# Nanobody variants against flagellar assembly factor FliW

The target was flagellar assembly factor FliW from Nitrosomonadales.

Target sequence: MAETKLNTRFGELSIDSSKIITFPKGIPGFENYTRWTLFHELNEKGEPVSGVVIHLQSLDDENVSLPLTEPNLFGFNFELVLTDSEVADLKLESSHDILVLTTLSAKNAAQGAAPLLPEDMYTNISAPILINIKSRIGMQKILVGKKDSKVVFRTTIEV

Starting nanobody (the binder), numbered sequentially: AVQLQASGGGFVQPGGSLRLSCAASGFGDSISTMGWFRQAPGKEREFVSYIHWRTDIAYYEDSVKGRFTISRDNSKNTVYLQMNSLRAEDTATYYCAAALVTMRSLSYYRYWGQGTQVTVSS

Structure prediction before any mutation:
């Protein structure tokens, strides 16, 4: 397996090429950035700085990273109905292959030593990041009208 | 309730290999992270590796990097630890564990398997 070294704002990151995620259309605001990877920020002792934050790091701009989380940690389960185009774009074959992540905003600028807990974060449930874990293709889907406190995750595969 | 069953331990000579398995059941709540820990006689239980369940993000304790590989099979709800180039100091009871958040500290792992013995000796 091949590794790429990237000097991120979190330090040097060794990226396994088999774990690169392609966003063919980018992400809104970063439409030209198509290659991304996921990682956990670690402190000097090798402990994750936060137990809930997953960083989506651009390989196209080493200064660009989006903090994400699993929305179920905030009590949200998504009920998503994907269009035929979205299913095709993701090359999605099963609902079990879709990973749903949401962007984070910190409520408080946390000190660097303590792990962040879900109660210390806001997450944007209106625009989840969707990743097919088998094809390693991702997109950001803008949701309209999803305002309840519980969203049951559902994926429709239509051919 | 989440239940974890570790298996695959045994006796092996130095330089040998073993593959541990951790089968998980009772996933009523989503877990975020599966980990392997080990405890040698007279020592504290220590972190070996973790894998984030959905993303395959994996990290290793320094002494096992390059020799051990953690992996998962979501269709079987199973995590594996492939241990290569085993040394006598790898002798320990190995435990799999699961957490709702991503940490390597034992205190964050809510669910624990019974453990499987790995013995590396001539």
């Amino acid at each position: 397996m091949a590794e790429t070294k990237l000097n991120t704002r979190f330090g040097e990151l060794s990226i396994d090429s088999s774990k690169i995620i392609t966003f063919p259309k980018g992400i809104p605001g970063f439409e030209n950035y198509t290659r991304w990877t996921l990682f956990h920020e670690l402190n000097e002792k090798g402990e994750p700085v936060s137990g809930v934050v997953i960083h989506l790091q651009s390989l196209d701009d080493e200064n660009v990273s989006l903090p994400l989380t699993e929305p179920n940690l905030f009590g949200f389960n998504f009920e998503l109905v994907l269009t035929d185009s979205e299913v095709a774009d993701l090359k999605l074959e099963s609902s079990h292959d879709i990973l749903v992540l949401t962007t984070l905003s910190a409520k408080n600028a946390a000190q660097g030593a303590a792990p962040l807990l879900p109660e210390d974060m806001y997450t944007n449930i209106s625009a989840p990041i969707l990743i097919n874990i088998k094809s390693r293709i991702g997109m950001q889907k803008i949701l309209v009208g999803k305002k309840d406190s519980k969203v049951v995750f559902r994926t429709t595969i239509e051919v | 309730a989440v239940q974890l069953q570790a298996s695959g331990g045994g006796f092996v000579q130095p330089g040998g290999s073993l593959r541990l398995s951790c089968a998980a059941s009772g996933f009523g709540d989503s877990i975020s992270t599966m980990g392997w820990f080990r405890q040698a006689p007279g020592k504290e239980r220590e972190f070996v590796s973790y894998i984030h369940w959905r993303t395959d993000i994996a990290y290793y304790e320094d002494s096992v990097k390059g020799r051990f590989t953690i992996s998962r099979d979501n269709s079987k709800n199973t995590v594996y630890l492939q241990m290569n180039s085993l040394r006598a100091e790898d002798t320990a009871t190995y435990y799999c564990a699961a957490a709702l958040v991503t940490m390597r500290s034992l205190s964050y792992y809510r669910y624990w398997g019974q453990g499987t013995q790995v013995t590396v000796s001539s």

All structures and effects on binding described here came from computation, and none was measured.

## Round 1: T55A/T102R

Binder T55 in CDR2 rested against target L38 and L99, while T102 in CDR3 touched target H40 and G51 and shared a backbone hydrogen bond with G51. With T55A/T102R, predicted binding was much weaker, and the starting design remained the parent. The variant could not be placed reliably, so no contacts explained the loss.

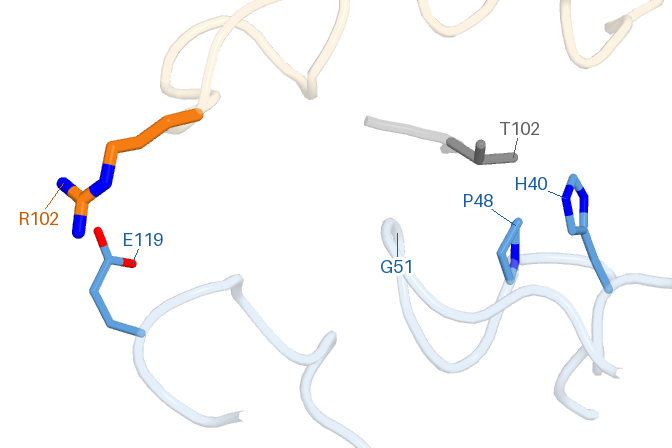
T102R overlaid on the parent's pose, with the old side chain gray, the new one orange and target H40, P48, G51 and E119 blue. Here and below, any dashes link polar atoms that lie close in one sampled model; the text counts only contacts that most of the models share.

## Round 2: L100A/T102R

T102R was next paired with L100A, which shortened a CDR3 leucine that grazed target L73. Predicted binding was weaker than the parent's. The pose was uncertain, and the effects of the two edits could not be separated.

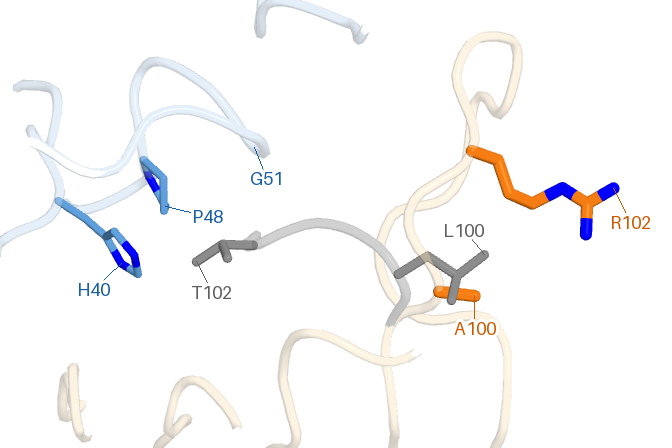
L100A/T102R overlaid on the parent's pose, near target H40, P48 and G51.

## Round 3: G28T/T102R

Here T102R accompanied G28T, at a CDR1 glycine with no consistent target contact. The pair gave much weaker predicted binding and no dependable pose. Arginine at 102 may have been hard to accommodate in this parent's CDR3, although it was never tested alone.

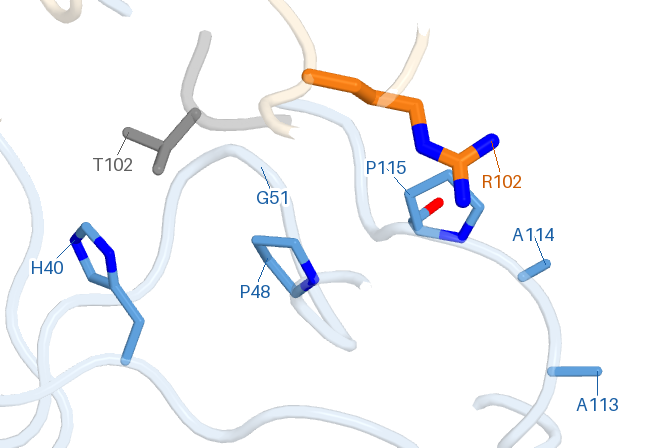
T102R overlaid on the parent's pose, with target H40, P48, G51 and A113 to P115.

## Round 4: R54W/I57V

Both edits fell in CDR2, where binder R54 lay against target L99 and I57 against target L38, F39 and H40. Predicted binding became much weaker. No reliable complex emerged, but a rigid indole may have fitted poorly in place of a flexible arginine, or valine may have covered too little of the target strand.

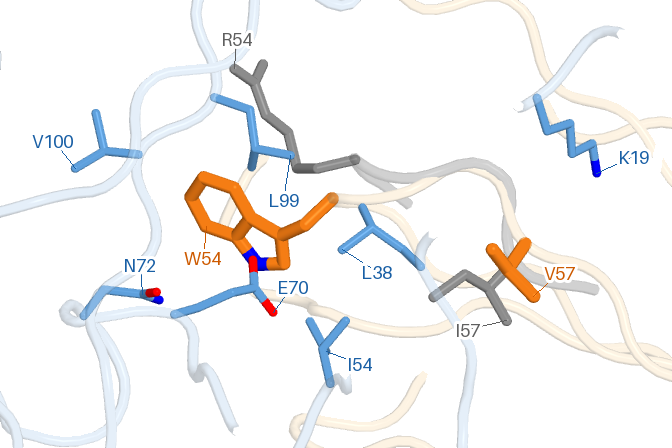
R54W/I57V overlaid on the parent's pose, among target K19, L38, I54, E70, N72, L99 and V100.

## Round 5: T55A/M103S

T55A trimmed the binder threonine beside target L38 and L99, and M103S replaced a CDR3 methionine lying along target E47, P48 and S50. Predicted binding was stronger, and this variant became the parent.

A55 only brushed target L38, I54 and L99, and S103 had no lasting contact. Binder D56 now lay against target K19 and formed salt bridges with target K19 and R136. Binder H52 lost its packing against target E70, and R104 and S105 lost their backbone hydrogen bonds to target E47. The smaller side chains may have let the loops settle into better charge pairing, though neither edit could be credited alone.

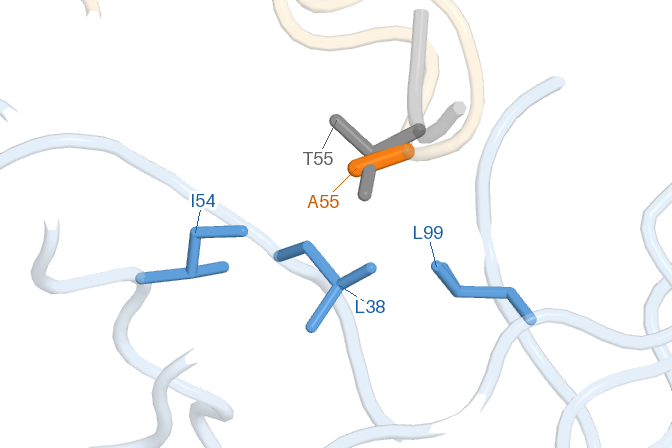
T55A beside target L38, I54 and L99.

## Round 6: R54T/T102Q

In the new parent, binder R54 hydrogen-bonded to the backbone of target H96 and I98, and T102 contacted target H40, P48 and G51. R54T/T102Q made predicted binding much weaker. The pose was unresolved, but threonine was probably too short to reach the backbone groups that R54 had engaged.

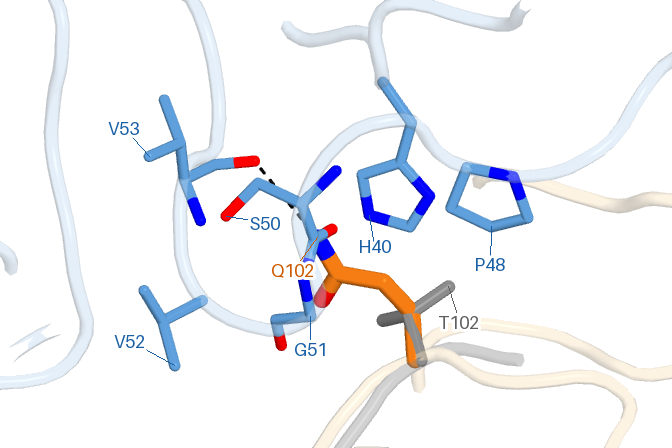
T102Q with target H40, P48 and S50 to V53.

## Round 7: T102R/R104N

These CDR3 edits replaced binder T102, beside target H40, P48 and G51, and R104, which touched target E47 and hydrogen-bonded to the backbone of target K45. The result was stronger predicted binding, and both edits were carried forward.

R102 kept the backbone pairing with target G51 and added hydrogen bonds to the backbone of target S50 and V53, while N104 made no persistent contact. Packing also shifted elsewhere: for example, binder R54 gained target I133 and Y50 lost target P48. Arginine's long reach and multiple donors plausibly suited the carbonyls of this target loop. The contrast with rounds 1 to 3 suggested a dependence on its neighbours, which had then been M103 and R104.

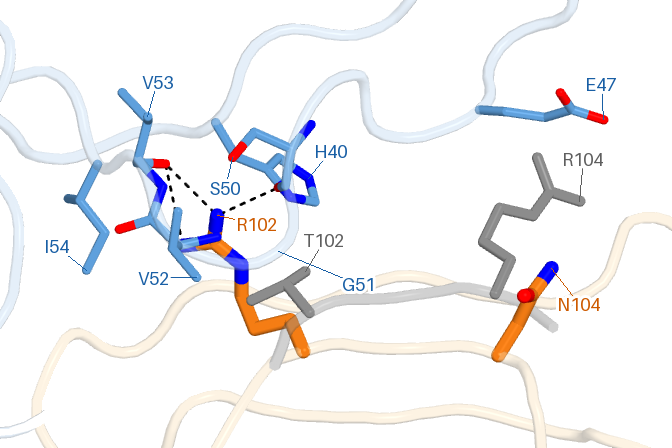
T102R/R104N with target H40, E47 and S50 to I54.

## Round 8: D29H/R54L

Binder D29 in CDR1 made glancing contact with target N72, whereas R54 lay against target L99 and I133 and hydrogen-bonded to the H96 backbone. Predicted binding was much weaker for D29H/R54L, which had no trustworthy pose. Leucine could offer hydrophobic contact but no side-chain hydrogen bond, a possible reason for the decline.

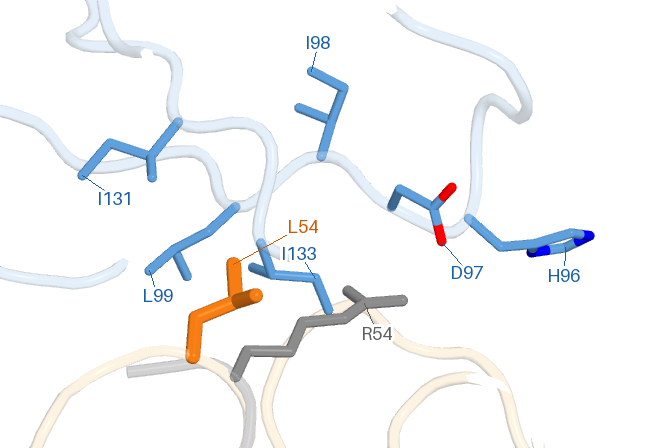
R54L overlaid on the parent's pose, near target H96 to L99, I131 and I133.

## Round 9: S32N/S103F

Two binder serines were enlarged: S32 in CDR1, which skimmed target E70, and S103, which had no regular target partner. This left predicted binding much weaker and the placement uncertain. The parent's contacts did not explain the loss, although added bulk could have disturbed either loop.

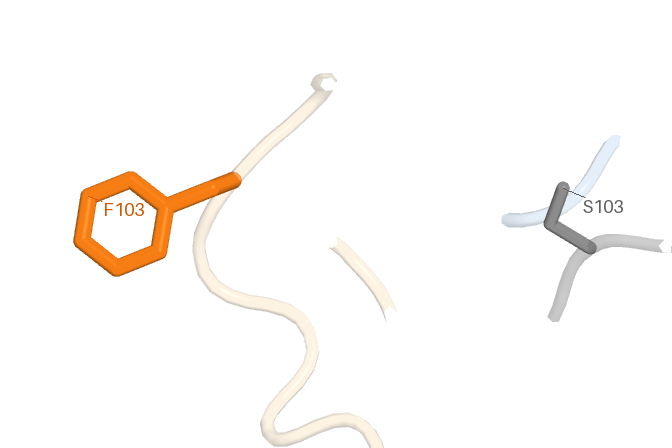
S103F overlaid on the parent's pose, with no target residue close enough to be drawn.

## Round 10: D29N/R102I

D29N neutralized the binder aspartate near target N72, and R102I replaced the arginine bonded to the backbone of target S50 and V53. Relative to the parent, predicted binding was much weaker.

N29 gained a backbone hydrogen bond to target N72. I102 touched target H40, P48 and G51 and kept the G51 backbone pairing, but the bonds to S50 and V53 disappeared. Their loss probably contributed, as may the loss of binder Y59's packing against target H40, E47 and P48.

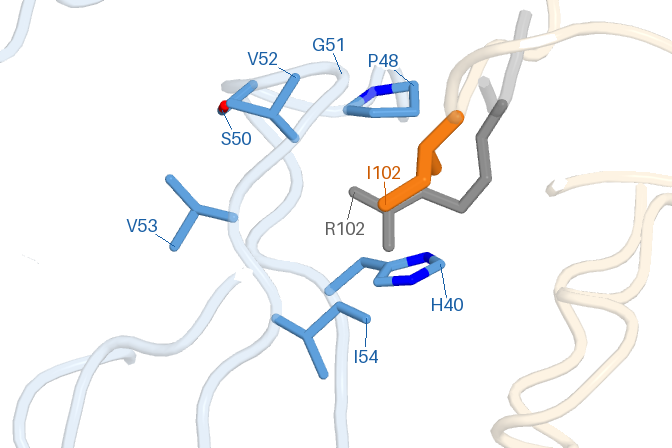
R102I with target H40, P48 and S50 to I54.

## Round 11: V101Y/R102N

Binder V101, which sat against target V52 and L73, became tyrosine, and the backbone-binding R102 became asparagine. Much weaker predicted binding followed.

Y101 contacted target G51 and V52 but no longer L73. N102 touched target H40 and retained the G51 pairing without bonding to S50 or V53. A short polar side chain apparently could not match arginine's reach, though the lost hydrophobic contact at 101 may also have mattered.

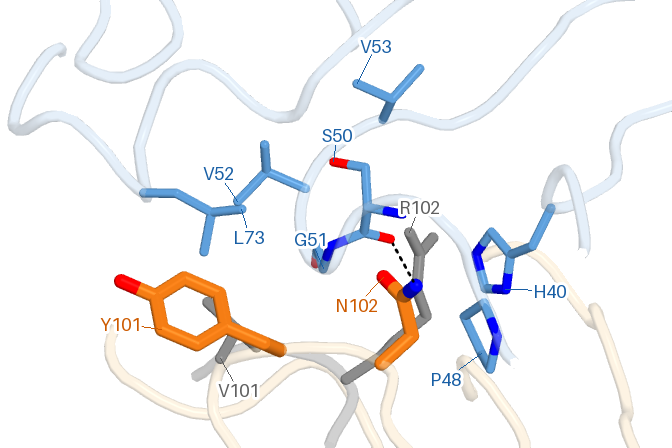
V101Y/R102N with target H40, P48, S50 to V53 and L73.

## Round 12: Y50R/W53L

This round replaced two CDR2 aromatics, Y50 against target H40 and W53 against target I133. Binding was predicted to be much weaker. With no reliable pose, the loss of broad ring surfaces was only a plausible explanation.

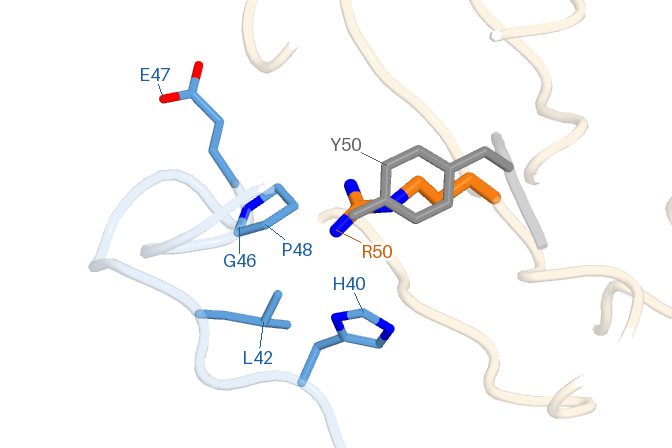
Y50R with target H40, L42, G46, E47 and P48.

## Round 13: A55W/Y59V

Binder A55 lightly touched target L38, I54 and L99, while Y59 spanned target H40, L42, E47 and P48 and hydrogen-bonded to the G46 backbone. A55W/Y59V had much weaker predicted binding and no settled pose. Tryptophan may have crowded the site at 55, and valine lacked both the ring and the hydroxyl of Y59.

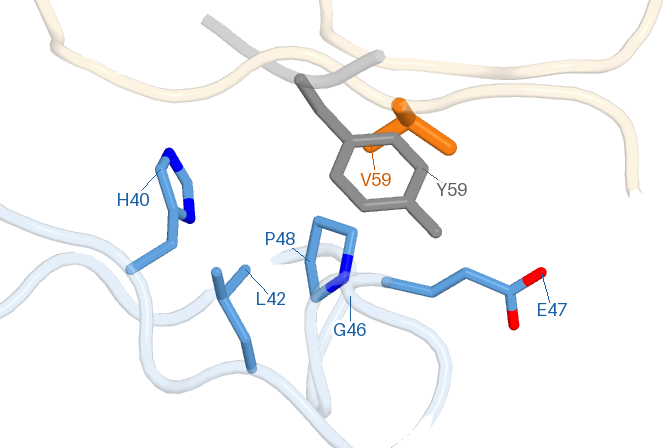
Y59V with target H40, L42, G46, E47 and P48.

## Round 14: N104R/Y108R

Arginine replaced binder N104 and Y108, two CDR3 residues without stable target contacts, restoring the starting residue at 104. Predicted binding grew stronger, and the variant became the parent.

R104 lay against target E47 and formed a salt bridge with it, while R108 remained without a steady partner. Binder Y50 gained packing against target P48, and Y59 against target G46. The salt bridge was the most direct explanation, but an indirect contribution from R108 could not be excluded.

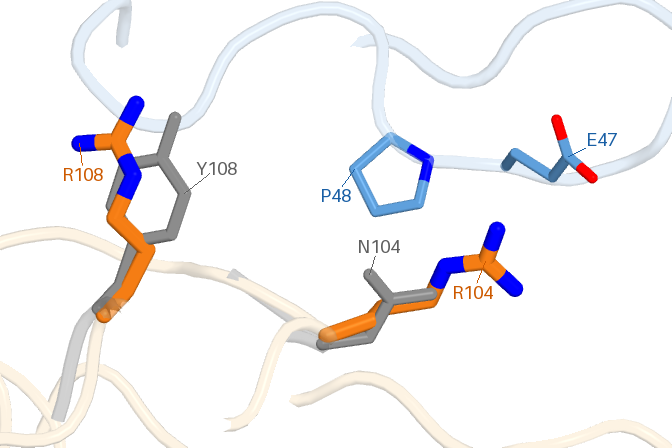
N104R/Y108R with target E47 and P48.

## Round 15: R54L/R102K

Binder R54 hydrogen-bonded to the backbone of target H96 and I98, and R102 to that of target S50, G51 and V53. Exchanging them for leucine and lysine made predicted binding much weaker, and the parent was retained. No dependable pose was obtained. Lysine preserved the charge at 102, but both edits removed a guanidinium group, which may have been needed to bridge several carbonyls.

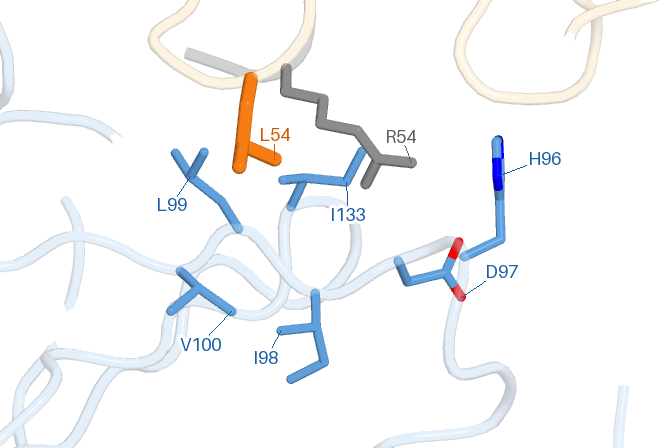
R54L overlaid on the parent's pose, near target H96 to V100 and I133.

## Final design and target preferences

The best design came from round 14 and carried T55A/T102R/M103S/Y108R. Its predicted binding was much stronger than that of the start, and its interface was modelled with confidence.

Final sequence: AVQLQASGGGFVQPGGSLRLSCAASGFGDSISTMGWFRQAPGKEREFVSYIHWRADIAYYEDSVKGRFTISRDNSKNTVYLQMNSLRAEDTATYYCAAALVRSRSLSRYRYWGQGTQVTVSS

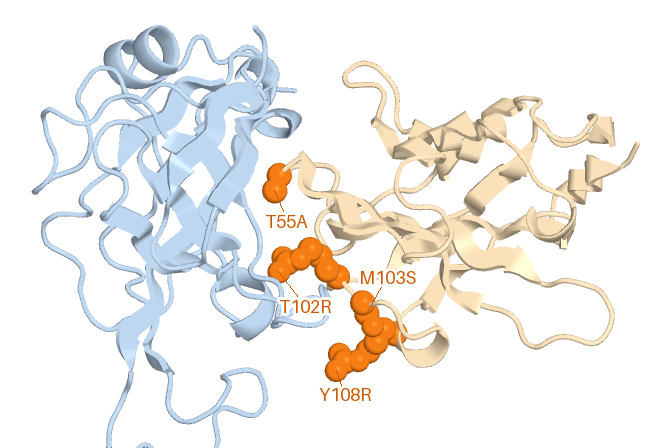
The final complex, with the target pale blue, the binder pale orange and side chains that differ from the start as orange spheres.

The predictions favored long hydrogen-bond donors facing the target's backbone: binder R54 at target H96 and I98, and binder R102 at target S50, G51 and V53. They also favored complementary charges, with binder D56 against target K19 and R136, and binder R104 against target E47. Aromatic binder residues Y50 and Y59 covered the target loop around H40 and P48, and binder H52 hydrogen-bonded to target E70. Aliphatic side chains completed the interface, with binder I57 on target L38 and F39, L100 on target L73, and V101 on target V52 and L73.

Small residues were favored at binder positions 55 and 103, and R102 appeared in improved designs only alongside S103. The predictions argued against bulk at those two positions, against replacing R54 or an established R102, and against removing the CDR2 aromatics. Because every round combined two edits, these preferences for single positions remained inferences.